The starting design is a nanobody (VHH) directed at the bacterial addiction module toxin RelE.

Target sequence: MYKIELSNLAGKELEKIYRSDPKLYSRFITVIESLKIAPLQGKCLKGKLKGDYSFLVGDYRIIYTIHKYRLLVYIIDLGHRGEIYRQRS

Starting nanobody: QVQLQESGGGLVQPGGSLRLSCAASGFTFSNANLYWVRQAPEKGLEWVSTIFPDEDQIYYKDSVKGRFTVSRDNAKNTLYLQMNSLKPEDAAQYYCARLRKLFSNELYRGQGTQVTVSS

Predicted starting complex, target first:
């Protein structure tokens, strides 16, 4: 199984969601849990995000990468689909 | 107290079909993420399918997509896997599974049910 780590950006967004919409928070936690077992179930992204994955949560999405050798799923960003912010440099 | 019991495995020819069942108890079935995973001899555990509790969102490993169908019956606390067009590479011990906790590496699973595909 994969370990989960969140970027600072993703962690802050998840905390905001917990405070404002606990039901949506529970949906994010449920999806993140599934990535420990099935990280490849997300959509493989193209273009500038090539090599990253996306998973939809209602009107929101999670952007993540998979480090297979470390068995790590790194959550890069999460939030509303039109407002997603990238931290990859 | 969490219990999962798989059944329905057996021997089939290539191209054949099987339907696996997983009887569950000890947790709120309708709110749980549930997974089918499999293990072939001398190989690690391989993910096959995910079914989410809300709106029955379902995901499959690419190699089984279009051949396997997962479903759940919340009234019977039972998860199903319909396997069609079986191939020799599908031969494995099949388990239904649930994660113990979000940040735990522990799976709840049953004893499994064996699927054998041979001509």
């Amino acid at each position: 199984m994969y370990k989960i780590e969140l970027s600072n950006l993703a962690g802050k967004e998840l905390e905001k969601i917990y405070r404002s919409d606990p039901k949506l928070y529970s949906r994010f936690i449920t999806v993140i849990e599934s990535l420990k077992i099935a990280p490849l179930q997300g959509k493989c992204l193209k273009g500038k995000l090539k090599g990253d994955y996306s998973f939809l949560v209602g009107d929101y999405r999670i952007i993540y990468t998979i480090h297979k050798y470390r068995l790590l799923v790194y959550i890069i960003d999460l939030g509303h689909r039109g407002e997603i912010y990238r931290q990859r440099s | 107290q969490v219990q999962l019991q798989e059944s329905g495995g057996g021997l089939v020819q290539p191209g054949g079909s099987l339907r696996l069942s997983c009887a569950a108890s000890g947790f709120t079935f309708s709110n749980a993420n549930l997974y089918w995973v499999r293990q072939a001899p001398e190989k690690g555990l391989e993910w096959v399918s995910t079914i989410f509790p809300d709106e029955d969102q379902i995901y499959y490993k690419d190699s089984v997509k279009g051949r396997f169908t997962v479903s759940r019956d919340n009234a019977k606390n039972t998860l199903y896997l319909q396997m069609n067009s079986l191939k020799p590479e599908d031969a494995a011990q099949y388990y239904c599974a649930r994660l113990r906790k979000l940040f735990s590496n522990e799976l709840y699973r049953g004893q499994g049910t064996q699927v054998t595909v041979s001509s």

Nothing here is measured: all structures and effects on binding are computed predictions. Residues are numbered sequentially along each chain, not by an antibody scheme.

The nanobody sits along a RelE helix running roughly from Arg27 to Ile37. In CDR1, its Asn33 and Tyr35 hydrogen-bond to target Glu33. In CDR2, Phe52 lies against the helix, Thr50 hydrogen-bonds to target Gln41, and Asp54 pairs with target Arg27. CDR3 brings Leu99, Leu102 and Leu107 to the helix, and framework Trp47 covers the loop beyond it. Each step modifies the parent sequence, meaning the best design so far.

## Step 1: F52L

Judged against the parent sequence, the F52L variant's predicted hold on RelE is looser. Phe52 rests against target Thr30, Val31, Ser34 and Phe55, whereas the variant cannot be placed reliably. Leucine is hydrophobic too, but may be too small to cover this patch. Phe52 stays.

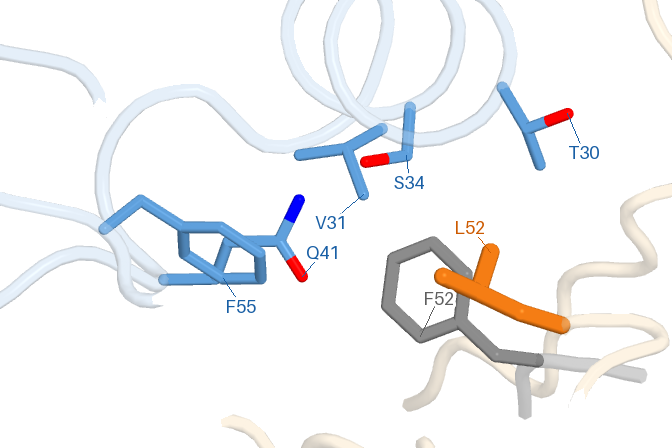
F52L near target Thr30, Val31, Ser34 and Phe55, with the old side chain gray, the new one orange and target residues blue. Each close-up shows one of several predicted models, with close polar atoms joined by dashes; some don't hold up in repeat predictions, and the text doesn't count them.

## Step 2: Y35W/L102Y

Y35W/L102Y is predicted to bind more loosely than the parent. Tyr35 hydrogen-bonds to target Glu33 and touches Ser34 and Ile37, while binder Leu102 meets target Ile29 and Glu33. Both replacements add bulk, but with no dependable pose, crowding is only a guess. Neither is kept.

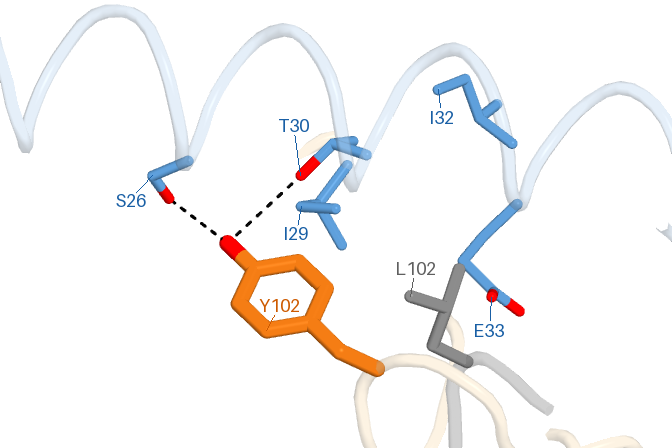
L102Y beside target Ile29, Ile32 and Glu33.

## Step 3: K101A/F103Y

If K101A/F103Y is made, the nanobody is expected to bind better. Lys101 has no steady partner, and Ala101 only grazes target Glu33; either ring at 103 just brushes target Lys36. These contacts do not explain the gain. Both substitutions enter the parent sequence.

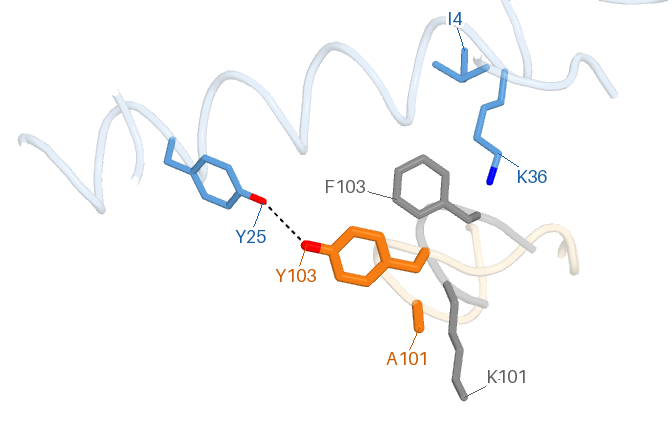
K101A/F103Y with target Ile4, Tyr25 and Lys36.

## Step 4: L99K

Following L99K, the modelled complex shows severely impaired binding. Leu99 lies against target Met1, Glu33 and Ile37, and the variant finds no reliable pose. Although target Glu33 offers an opposite charge, burying lysine among nonpolar neighbours probably costs too much. Leu99 stays.

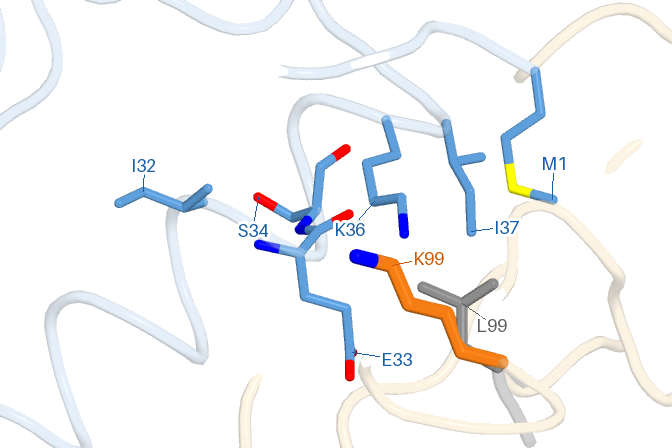
L99K laid onto the parent's pose, among target Met1, Glu33, Lys36 and Ile37.

## Step 5: D54W

The D54W variant's computed hold is firmer than the parent's. Asp54 no longer has its initial salt bridge in this parent, while tryptophan spreads across target Arg27, Thr30 and Val31. Binder Asn33 and Tyr35 lose their hydrogen bonds to the helix, and Asn105 gains contact with target Met1. The added packing seems to outweigh the lost bonds, and D54W is carried forward.

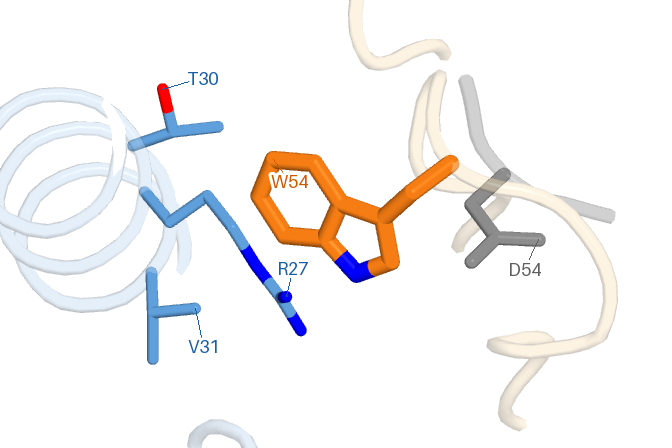
D54W beside target Arg27, Thr30 and Val31.

## Step 6: L99F/L107D

L99F/L107D is probably looser than the parent, according to the prediction. Phe99 keeps target Met1 and trades Glu33 for Ile37. Binder Leu107 covers target Met1 and Ile37, but Asp107 scarcely reaches Met1. A carboxylate plausibly suits this greasy patch poorly, though its effect is not isolated. The pair is dropped.

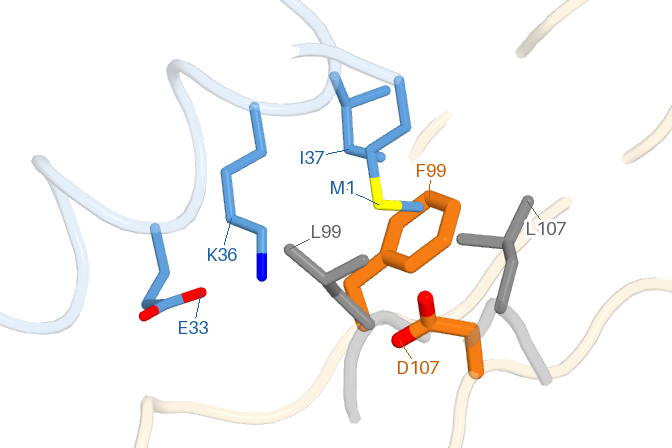
L99F/L107D with target Met1, Glu33, Lys36 and Ile37.

## Step 7: F52V/N105Q

With F52V/N105Q, the nanobody is expected to bind far worse. The parent sets Phe52 against the helix and Asn105 against target Met1; the variant has no trustworthy placement. Losing the ring is the likelier cause, given step 1, but Gln105 may contribute. The parent stands.

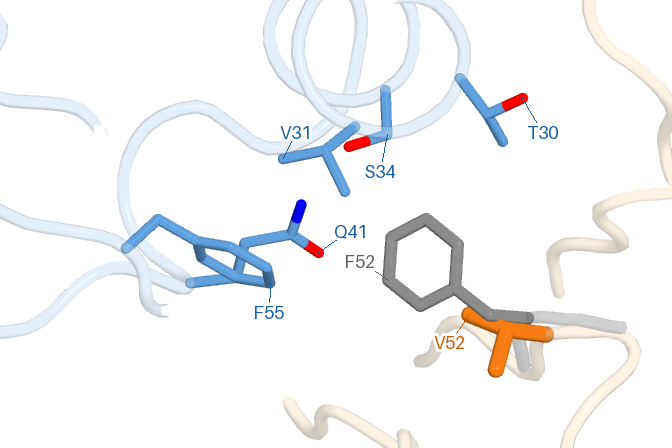
F52V laid onto the parent's pose, near target Thr30, Val31, Ser34 and Phe55.

## Step 8: L99I

Following L99I, predicted binding improves. Leucine here contacts target Met1 and Glu33, and isoleucine adds Lys36 and Ile37. Binder Val37 also reaches target Ile37, and Leu102 gains target Ile29 and Ile32, although Asn105 slips off target Met1. Since the side chains are isomers, branching nearer the backbone apparently fits better. Ile99 joins the parent sequence.

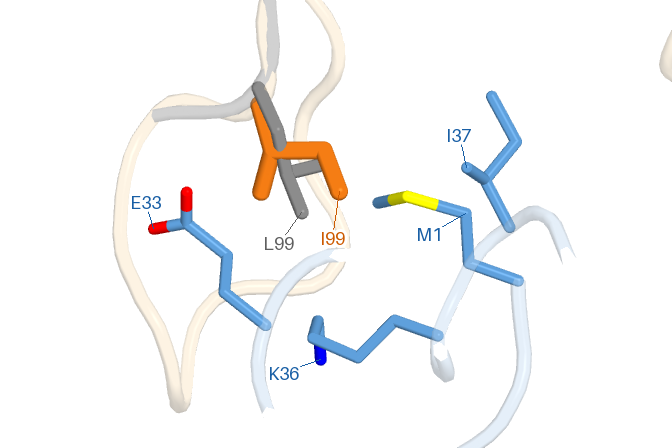
L99I among target Met1, Glu33, Lys36 and Ile37.

## Step 9: L102Y

Against the parent, the L102Y variant's modelled hold is neither firmer nor looser. Tyrosine keeps leucine's contacts with target Ile29, Ile32, Glu33 and Lys36. New hydrogen bonds to target Glu33, from its backbone and from binder Asn33, bring no evident benefit, so Leu102 stays. This tolerance points to Y35W as the problem in step 2, albeit in a different parent.

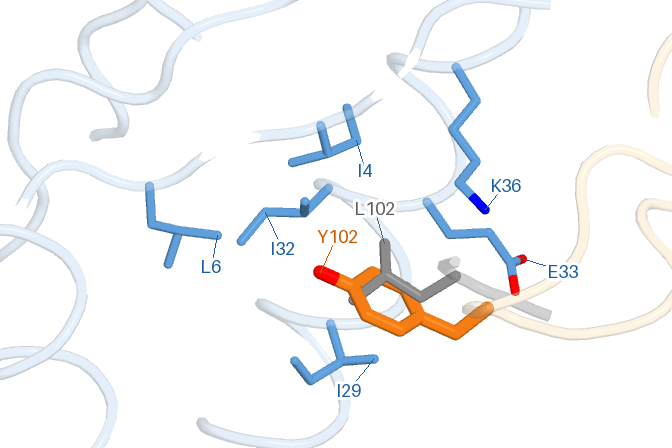
L102Y with target Ile29, Ile32, Glu33 and Lys36.

## Step 10: N105P

N105P is predicted to be about indistinguishable from the parent. Asn105 only skims target Met1, Lys3 and Lys36, and proline skims Met1 alone, so there is perhaps little to lose. Binder Ala101 gains a backbone hydrogen bond with target Lys36, but the substitution is not kept.

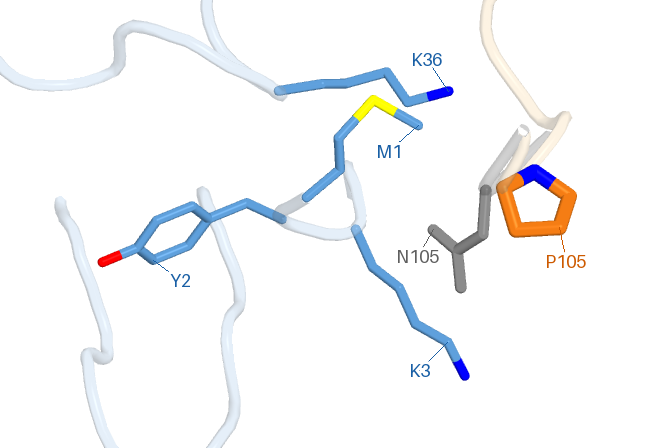
N105P near target Met1, Lys3 and Lys36.

## Step 11: N33G/N105D

If N33G/N105D is made, binding is expected to be better. Asp105 turns a glancing contact into a salt bridge with target Lys3, while Gly33 largely gives up asparagine's contact with target Thr30. Packing shifts too: binder Trp47 replaces Val37 against target Ile37, Ile99 leaves target Met1, and Leu102 leaves target Ile29. The charge pair is an appealing explanation, but neither substitution is tested alone. Both are carried forward.

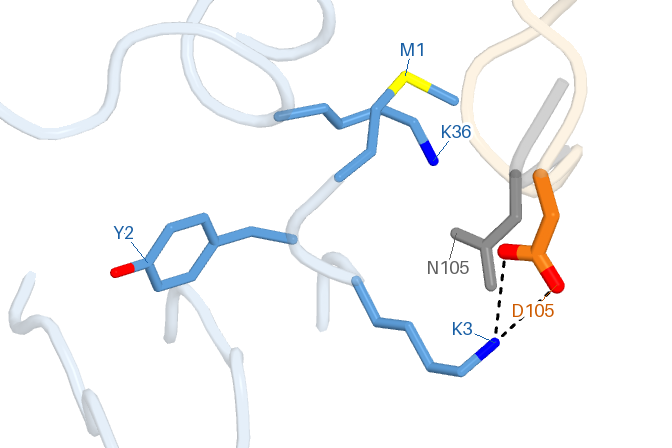
N105D near target Met1, Lys3 and Lys36.

## Step 12: I99Q

Following I99Q, computed binding is essentially unchanged. Glutamine loses isoleucine's contact with target Ile37, but still lies against Glu33 and Lys36 and hydrogen-bonds to both, reaching Glu33 at its backbone. Satisfying the neutral amide may offset its burial. Ile99 stays.

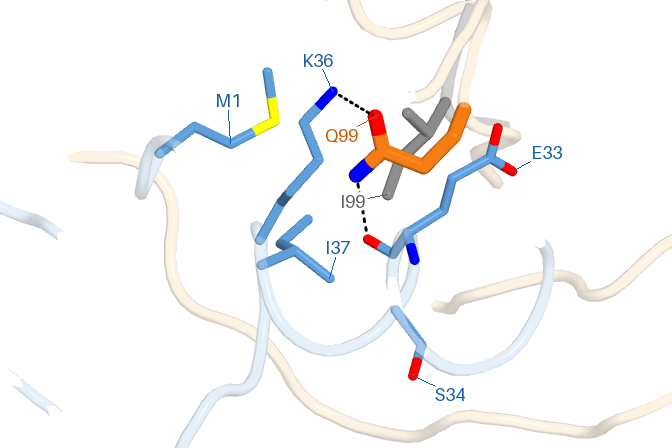
I99Q among target Glu33, Lys36 and Ile37.

## Step 13: Y35N

The Y35N variant's predicted hold is looser than the parent's. Tyrosine spans target Ser34 and Ile37, whereas asparagine reaches only Ile37, and binder Thr50 loses its hydrogen bond to target Gln41. The ring's reach seems to matter, and Tyr35 is retained.

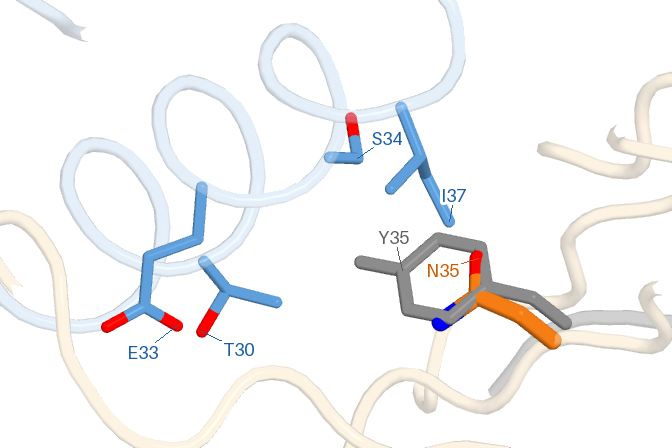
Y35N beside target Glu33, Ser34 and Ile37.

## Step 14: T50V/W54L

T50V/W54L is predicted to be far looser than the parent. Valine lacks the hydroxyl of Thr50, the partner of target Gln41, and leucine offers less surface than Trp54 to target Arg27, Thr30 and Val31. Either loss could matter, and no reliable pose emerges. Both are rejected.

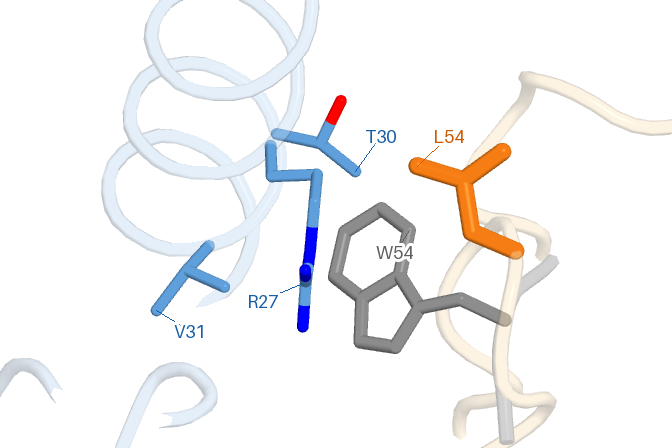
W54L beside target Arg27, Thr30 and Val31.

## Step 15: Y103R/D105G

With Y103R/D105G, the nanobody is expected to bind worse. Position 103 is peripheral with either side chain, but Gly105 forfeits the salt bridge to target Lys3. Binder Ser104 also loses its backbone hydrogen bond with target Lys36, and Trp47 its contact with target Ile37. Lost charge pairing and a floppier loop are plausible causes, though arginine may share the blame. Neither is kept.

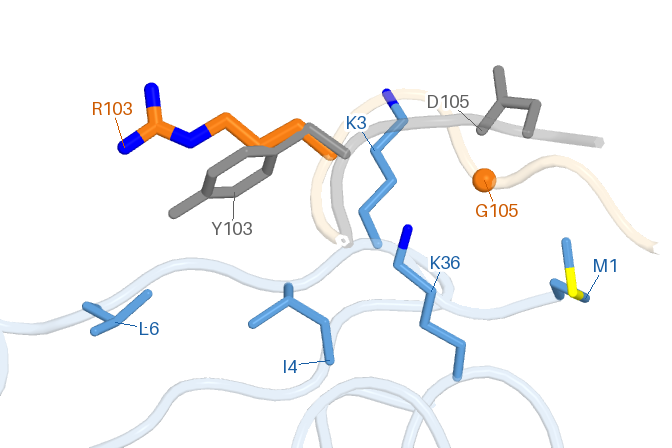
Y103R/D105G with target Met1, Lys3, Ile4 and Lys36.

## Step 16: T50R/A101Q

Following T50R/A101Q, modelled binding is greatly impaired. Thr50 hydrogen-bonds to target Gln41, while Ala101 hardly meets RelE. The variant cannot be positioned with confidence; one possibility is that arginine overfills threonine's space. The parent is unchanged.

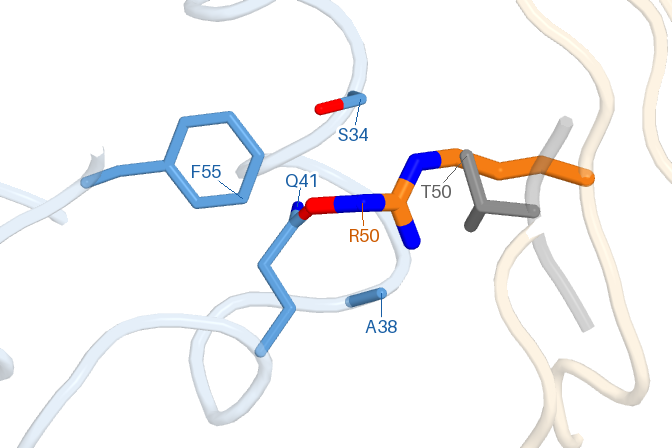
T50R near target Ser34, Ala38, Gln41 and Phe55.

## Step 17: F52T

Judged against the parent, the F52T variant's predicted hold is much looser. Threonine contacts target Arg27 and Thr30, abandoning Val31, Ser34 and Phe55. Binder Tyr35 gains hydrogen bonds to the helix, but Thr50 loses target Gln41, and Trp54 loses target Arg27 and Thr30. The ring appears to keep its neighbours in register, and Phe52 stays.

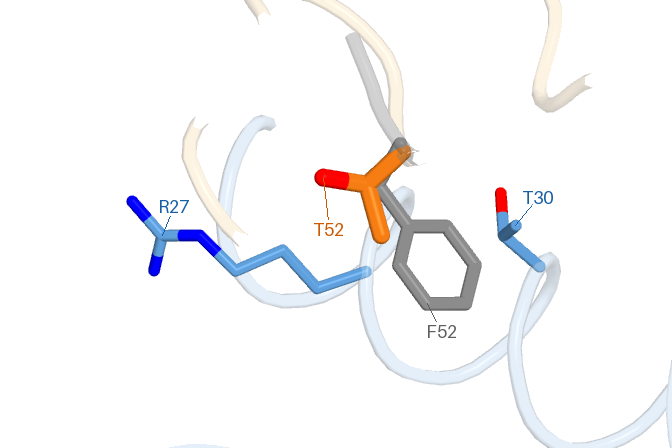
F52T near target Arg27 and Thr30, with the parent laid onto the variant's pose.

## Step 18: L102P

L102P is computed to be looser than the parent. Leu102 nestles against target Ile4, Ile32 and Glu33 and makes backbone hydrogen bonds with Glu33 and Lys36; proline only brushes the helix. Its short ring and missing backbone NH probably compromise both kinds of contact. It is not kept.

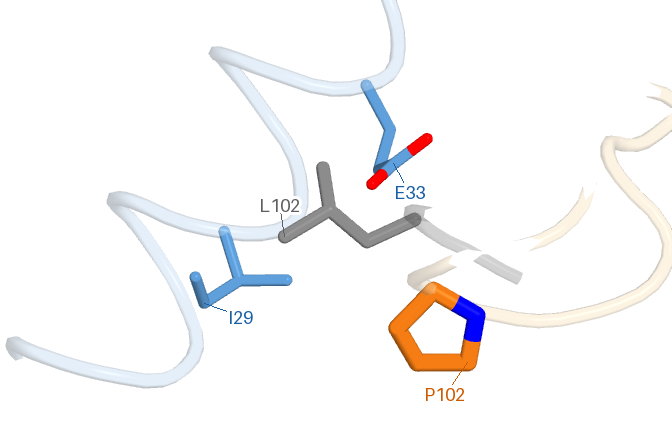
L102P near target Ile29 and Glu33, with the parent laid onto the variant's pose.

## The resulting design

The best design carries N33G/D54W/L99I/K101A/F103Y/N105D. It is predicted to bind far better than the start, with a confidently modelled interface.

Final sequence: QVQLQESGGGLVQPGGSLRLSCAASGFTFSNAGLYWVRQAPEKGLEWVSTIFPWEDQIYYKDSVKGRFTVSRDNAKNTLYLQMNSLKPEDAAQYYCARIRALYSDELYRGQGTQVTVSS

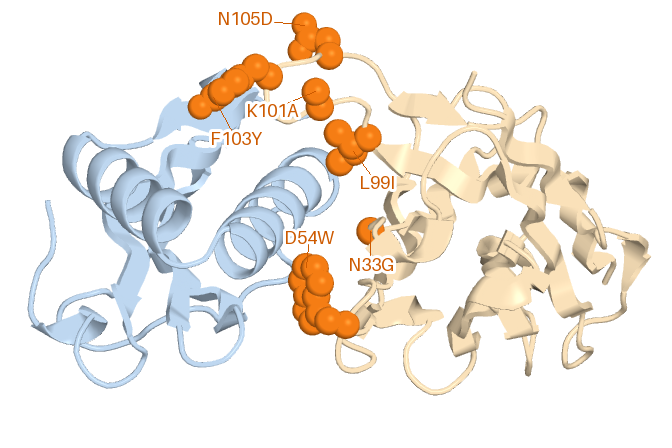
The final complex, with RelE pale blue, the nanobody pale orange and side chains that differ from the start as orange spheres.

The predictions favor broad aromatic coverage of the RelE helix: Phe52 over target Thr30, Val31, Ser34 and nearby Phe55, Trp54 toward target Arg27, and Tyr35 over target Ser34 and Ile37. Around target Gln41, the design retains a small hydrogen-bonding residue, Thr50, flanked by Trp47 and Tyr59.

In CDR3, they favor isoleucine at 99, with glutamine tolerated, and leucine or tyrosine at 102. Paired substitutions suggest, less firmly, an acid at 105 facing target Lys3 and a hydrophobic residue at 107 against target Met1 and Ile37. They argue against smaller side chains at 52, asparagine at 35, lysine at 99 and proline at 102, and more tentatively against tryptophan at 35, leucine at 54 or replacing Thr50.